Student: How does a nanobody grip a surface where greasy side chains sit among charged and polar ones? The target is a CRM domain-containing protein from an endosymbiont of Galathealinum brachiosum, with this sequence: MPLSKPQMKHLVSLTHNLKAVIMIGQNGLTENILKELEIALDFHELVKIKIASGDKGTLNQIIEQLIHKTSAEKVKAIGKTLTLFRRNTQKPKIDLPKR

The starting nanobody, numbered sequentially rather than by an antibody scheme, is: QVQLVETGGGLVQAGGSLRLSCVASGGTFIIYNMGWFRQAPGKERDFVAGIDLPKGSTYYQDSVKGRFTISRDNAKNTVYLQMNSLKPEDTAVYYCKALLADRSNPGASAAVWGRGTLVTVSS

Computed backbone of the complex, before any changes:
């Protein structure tokens, strides 16, 4: 089920104070980076990623791959920074406003 | 504030072994993932090995599988990297990284890096 407008607004407000915990360099998206990201998403639900790619086309491709492989929702993408959200239904972490 | 300190680096001949240690101290954060990265001269920092601390599962870069082993000692807040069958291409500064959760804001994530320890493998 997609995030409602109030839910998305709440998540966006939280991104201001996040620090990037996953870094993707010129080697691109690797299996080990994806494993690290999966662990972080399960633990935090809301994760900021820095993508130090060379050009806009490569950046967009990495963003699409990340969303597809994790099934996370895109919360914010500005410059080389991407924030993803994925609900952990077994151990919810972030209180979301009602729909 | 969590600090990570790496030790165990040094000069070793090819075929030799080293054991790196990473001790986490300070703060009231929960550390849920730790890993080792390395940076060779002129290269970007690259992943080596990691451990999901709640599950205990480990994962490795292909080039080190079978030669390197990551492990932990929860009683000492310490993660180790046993490096066997070392090659000159393993020469790098090795960094420890930890992923943290704040107890007061469990949805927030942070990462902390150590200062690194130099490993030089001579031929």

Tutor: It has to cover the target's V21, I39 and F43 while satisfying polar neighbours such as E36 and H44. Every structure and binding outcome here comes from computation, with nothing measured.

Student: The binder's S109, in CDR3, rests against target V21 and H44. Tighter or looser binding after S109T?

Tutor: Looser, by prediction. Threonine keeps H44 but loses V21, so its extra methyl may fit awkwardly. The starting design remains the current lead.

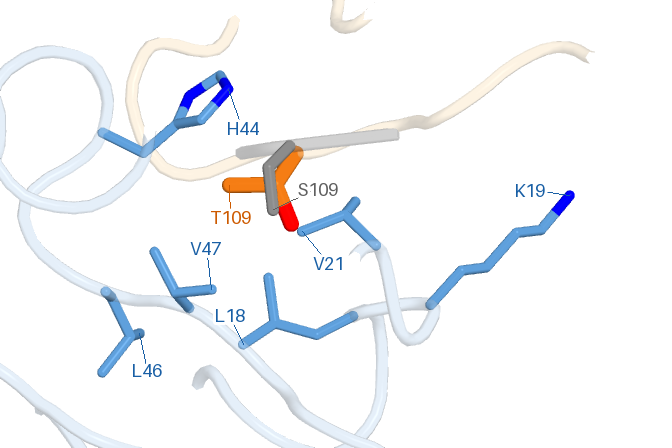
S109T (old side chain gray, new orange) near target V21 and H44 (blue). The close-ups each come from a single predicted structure, whose polar contacts are dashed; some don't hold up in repeat predictions, and the text doesn't count them.

Student: Y32, in CDR1, lies against target I39, A40, F43 and H44, hydrogen-bonding to the last. Does Y32S+S109K tend to improve or spoil binding?

Tutor: It is predicted to spoil it badly, with no reliable bound arrangement. Losing such a well-connected ring is a plausible cause, but the lysine could also be responsible.

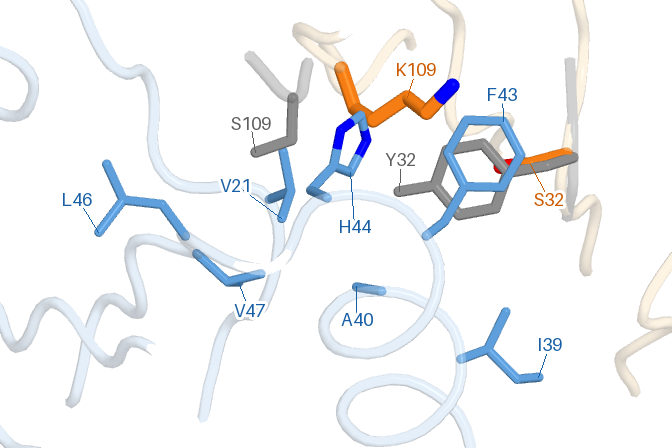
Y32S+S109K overlaid on the earlier pose, near target V21, I39, F43 and H44.

Student: N33, in CDR1, touches target I39, and A101, in CDR3, touches target F43. Is N33A+A101Q likely to make the binder stickier?

Tutor: No, likely far less sticky, and its predicted placement is uncertain. Trimming N33 may leave a gap over I39, though the two changes cannot be separated.

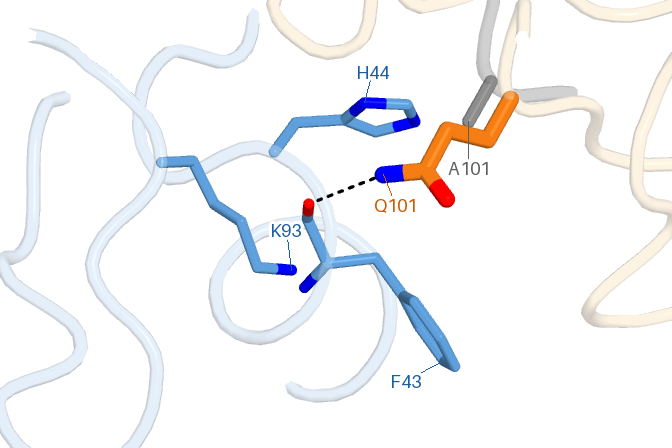
A101Q near target F43 and H44.

Student: Y59, in CDR2, covers target N32, K35 and I39, while A111, in CDR3, meets target V21. Tighter or looser with Y59F+A111L?

Tutor: Much looser in the model, which finds no convincing fit. The missing hydroxyl may matter beside those polar residues, or leucine may crowd V21.

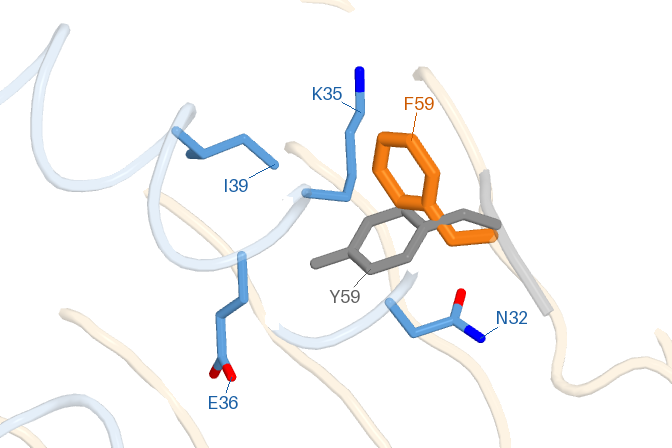
Y59F overlaid on the earlier pose, near target N32, K35 and I39.

Student: Y32L+A101S alters the ring spanning target I39 to H44 and the alanine on target F43. Does that help or harm?

Tutor: It is expected to harm binding greatly, leaving the complex undefined. Leucine is greasy but lacks tyrosine's flat face and hydroxyl, which may matter, although the serine is not isolated.

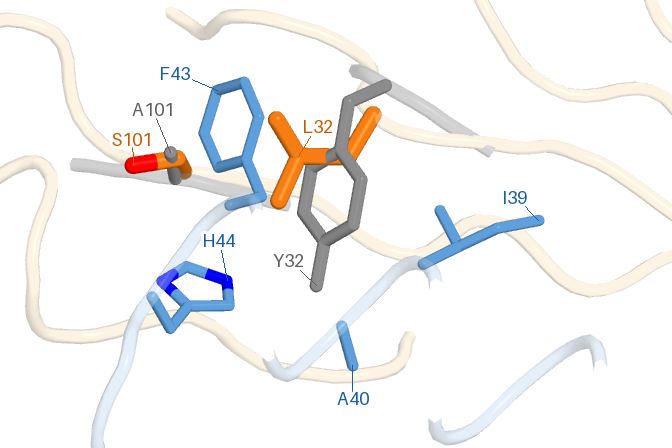
Y32L+A101S overlaid on the earlier pose, near target I39, A40, F43 and H44.

Student: L99, in CDR3, leans on target E36. Is L99T likely to be stickier?

Tutor: No, likely far less sticky, with no dependable pose. A polar residue might seem a natural neighbour for glutamate, but leucine probably covers the carbon part of E36 or supports its own loop better than the shorter threonine.

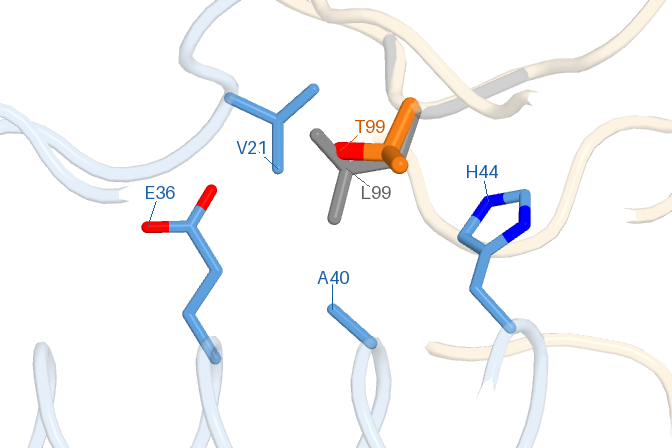
L99T overlaid on the earlier pose, near target E36 and A40.

Student: D52, in CDR2, touches target I39, and L100, in CDR3, hydrogen-bonds through its backbone to target H44. Tighter or looser after D52F+L100W?

Tutor: Far looser, the prediction says, and the binder has no settled position. Either large ring may need more room than is available.

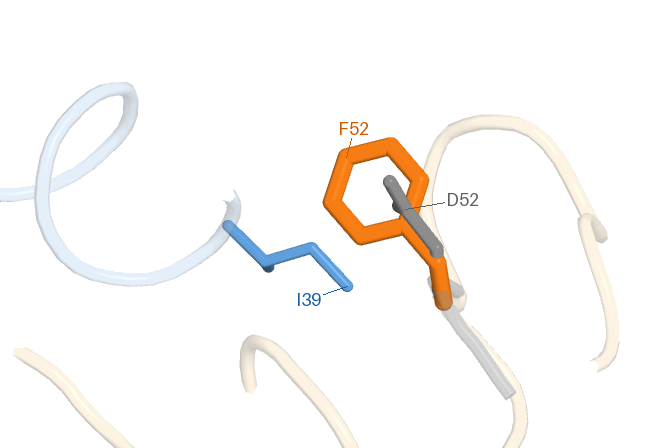
D52F overlaid on the earlier pose, beside target I39.

Student: Back to S109, against target V21 and H44. Does S109Y improve or spoil things?

Tutor: It spoils predicted binding severely, and no trustworthy complex emerges. The rigid ring probably cannot fit where serine sits. The starting design still leads.

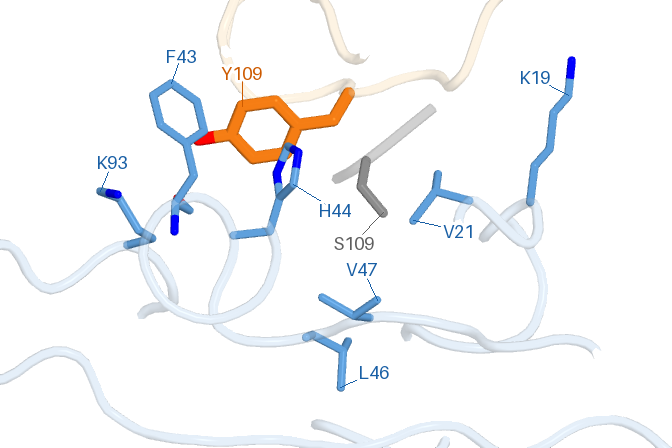
S109Y overlaid on the earlier pose, near target V21, H44 and L46.

Student: A101 sits on target F43, and A110, also in CDR3, only grazes target V21. Is A101S+A110L likely to be stickier?

Tutor: Yes, likely stickier, and it becomes the current lead. Serine stays on F43, leucine brushes target K19 and V21, and the binder's Y32 loses its hydrogen bond to H44. These contacts do not explain the gain, and neither change can take sole credit.

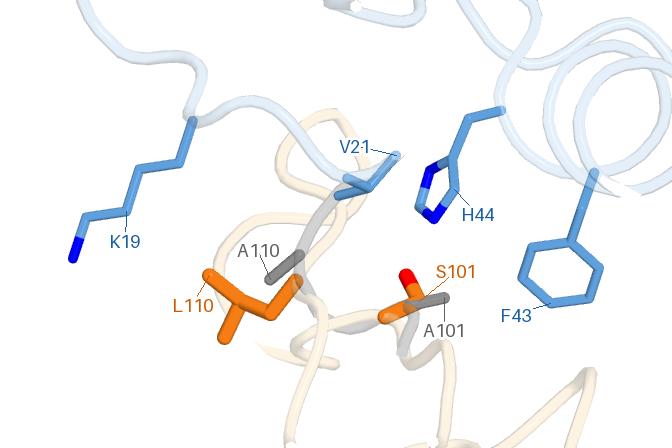
A101S+A110L near target K19, V21 and F43.

Student: In this lead, Y32 still covers target I39, A40, F43 and H44, and Y59 covers target K35 and I39. Tighter or looser with Y32F+Y59L?

Tutor: Much looser as modelled, with the docking in doubt. Both hydroxyls and one ring disappear together, so it is unclear which loss matters.

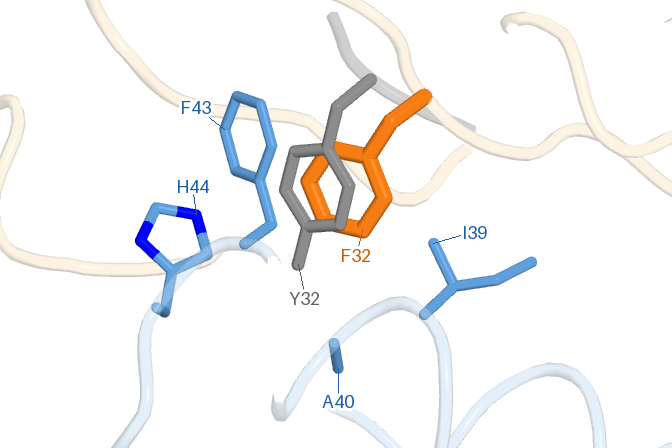
Y32F near target I39, A40, F43 and H44.

Student: S109 now touches and hydrogen-bonds to target H44, while L110 skims target K19 and V21. Is S109Y+L110A an improvement or a setback?

Tutor: A large predicted setback, with no credible binding mode. That fits tyrosine's earlier showing at 109, though undoing the leucine may contribute.

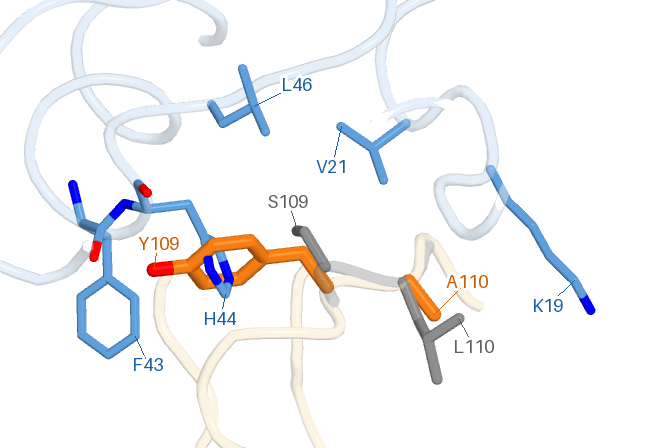
S109Y+L110A overlaid on the earlier pose, near target K19, V21 and H44.

Student: G107, in CDR3, scarcely reaches target L18 and H44. Would G107L make the binder stickier?

Tutor: Yes, likely stickier, so it joins the current lead. Leucine settles against target L14 and I94, presumably burying greasy surface that glycine, with no side chain, cannot reach.

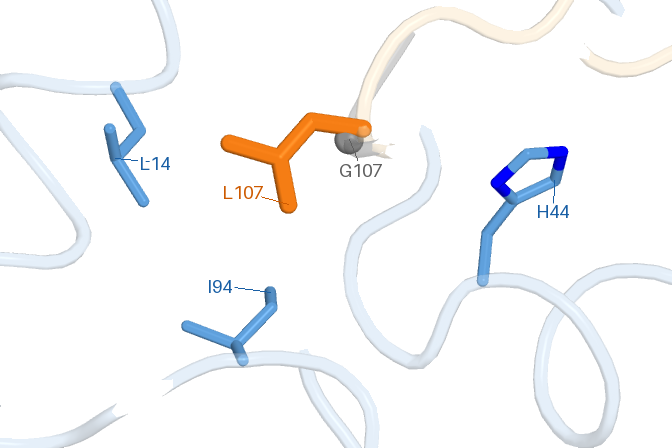
G107L near target L14 and I94.

Student: S109 still has its hydrogen bond to target H44. Tighter or looser after S109R?

Tutor: Far looser in the prediction. Arginine lies along target L18, V21 and H44 and hydrogen-bonds to the backbone of target L46. However, serine's bond to H44 goes, as do the binder's P106 backbone bond to H44 and L107's contact with I94. Those losses may outweigh the added reach.

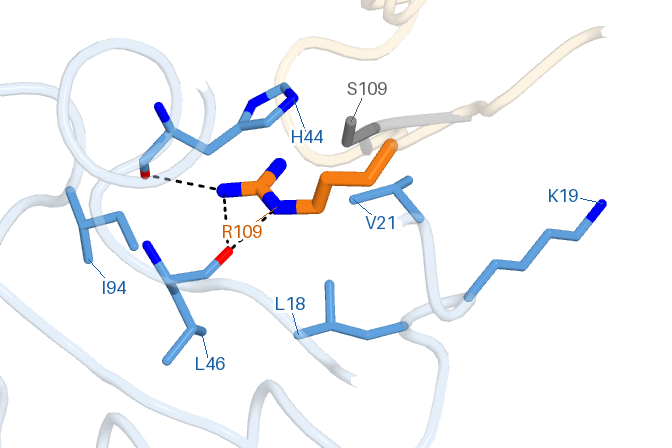
S109R near target L18, V21, H44 and L46.

Student: K55, in CDR2, forms a salt bridge with target D42, and S109 bonds to H44. Does K55R+S109R help or spoil binding?

Tutor: It is computed to spoil it heavily, with no firm pose. Arginine keeps the charge at 55, but S109R already fares badly alone, so this says little about K55R.

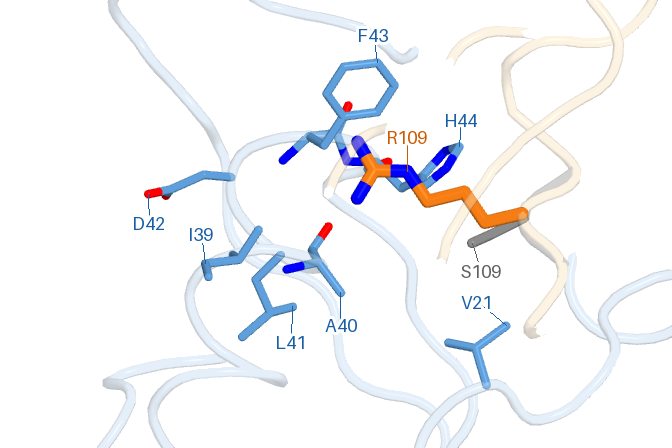
S109R overlaid on the earlier pose, near target V21, F43 and H44.

Student: S101 rests on target F43, and L110 lightly touches target K19 and V21. Is S101Q+L110Q likely to be stickier?

Tutor: No, likely less sticky. Q101 reaches both F43 and H44, and Q110 remains a glancing contact, but the binder's P106 loses its backbone bond to H44. That loss or the missing leucine might be the cost. The lead stays as it is.

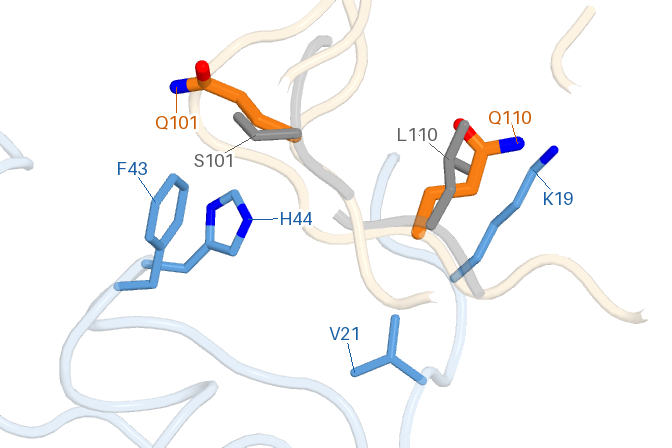
S101Q+L110Q near target K19, V21, F43 and H44.

Student: With S101 on target F43 and S109 bonded to target H44, is binding tighter or looser after S101Q+S109R?

Tutor: Tighter, by prediction, making this the current lead. Q101 lies against F43 and H44, and R109 against target L18, V21 and H44. Both hydrogen-bond to H44, R109 also bonds to the target's L46 backbone, and the binder's L107 gains L18. This comes despite the binder's E44 leaving target Q26, K97 losing its bond to the V21 backbone, and P106 losing its bond to H44.

Since S109R alone is predicted to be much worse, glutamine makes the difference in this setting. Perhaps it helps arrange the loop so that both long side chains can engage the histidine.

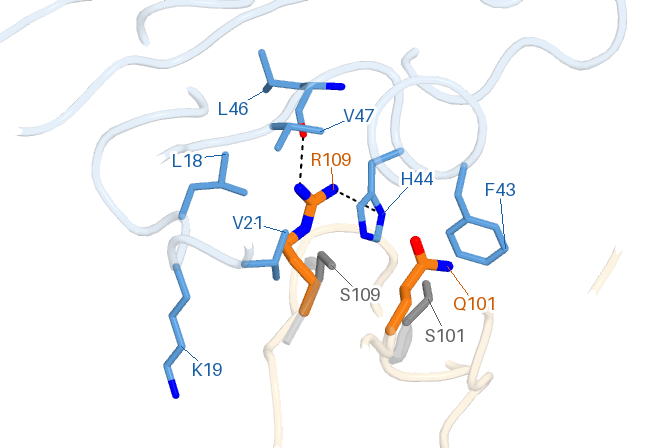
S101Q+S109R near target V21, F43, H44 and L46.

Student: N33 touches target I39, and R109 spans target L18, V21 and H44, bonding to H44 and the L46 backbone. Does N33H+R109Y improve or spoil that?

Tutor: It spoils predicted binding by a wide margin. H33 adds target E36, and Y109 keeps arginine's contacts except the hydrogen bond to H44. The binder's E44 and K97 gain bonds to the target backbone, and L107 regains L14. The lost H44 bond may be decisive, or the histidine may be at fault.

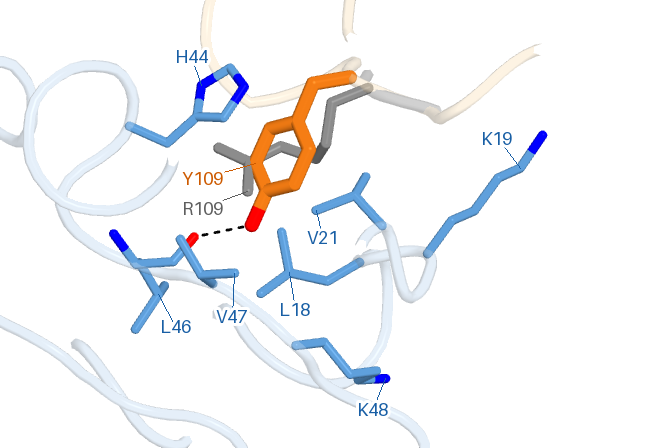
R109Y near target L18, V21, H44 and L46.

Student: D52 sits against the target's greasy I39. Is D52L likely to be stickier?

Tutor: No, likely far less sticky. Leucine still touches I39, and the binder's E44 gains contacts with target G25 and Q26. But the binder's I30 leaves F43, Y32 leaves A40, and the salt bridge from K55 to D42 breaks. Aspartate may therefore hold the neighbouring loops in position.

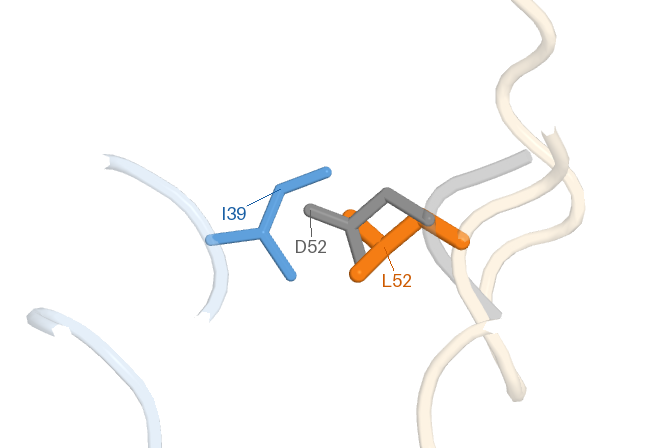
D52L beside target I39.

Student: Y32 covers target I39, A40, F43 and H44, again bonding to H44, which L100 now only grazes. Tighter or looser with Y32M+L100G?

Tutor: Much looser in the model, with no well-defined complex. Methionine may be a poor substitute for the ring, and glycine may make CDR3 too flexible.

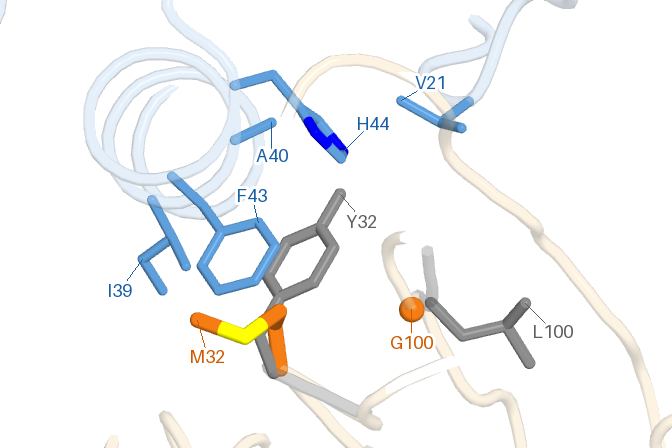
Y32M+L100G overlaid on the earlier pose, near target I39, F43 and H44.

Student: Which design comes out best overall?

Tutor: The one carrying A101Q+G107L+S109R+A110L. It is predicted to bind far better than the start, with a confidently modelled interface: QVQLVETGGGLVQAGGSLRLSCVASGGTFIIYNMGWFRQAPGKERDFVAGIDLPKGSTYYQDSVKGRFTISRDNAKNTVYLQMNSLKPEDTAVYYCKALLQDRSNPLARLAVWGRGTLVTVSS

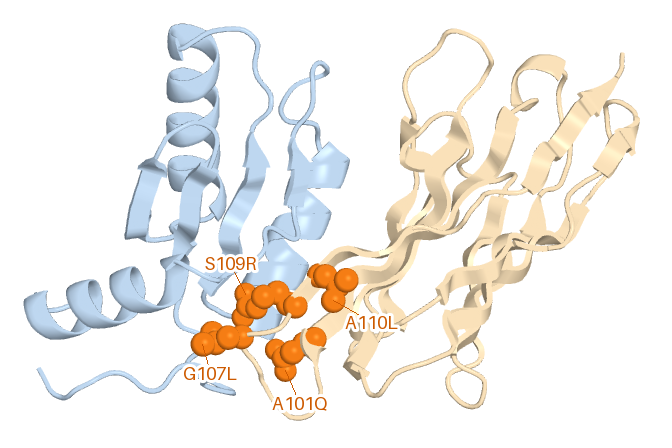
The final complex, with the target pale blue, the binder pale orange and the changed side chains as orange spheres.

Student: What does this target want from a binder?

Tutor: The predictions favor covering the target helix from K35 to H44. The binder's Y32 and Y59 supply aromatic faces, I30 touches F43, and the small polar N33 and D52 meet I39. K55 and K97 pair with the target's D42 and E36, with L99 also against E36 and framework F47 on target N32.

In CDR3, they favor leucine at 107 for the greasy patch around target L14 and L18, and the long hydrogen-bonding Q101 and R109 together around H44. L110 is retained, though its own contribution is unproven.

They argue against shortening L99 to threonine, making D52 greasy, putting threonine or tyrosine at 109, or adding R109 without Q101. Every design replacing either interface tyrosine also fares much worse, though always with a second change. Above all, the predictions favor side chains that work with their neighbours, since a new contact can cost others nearby.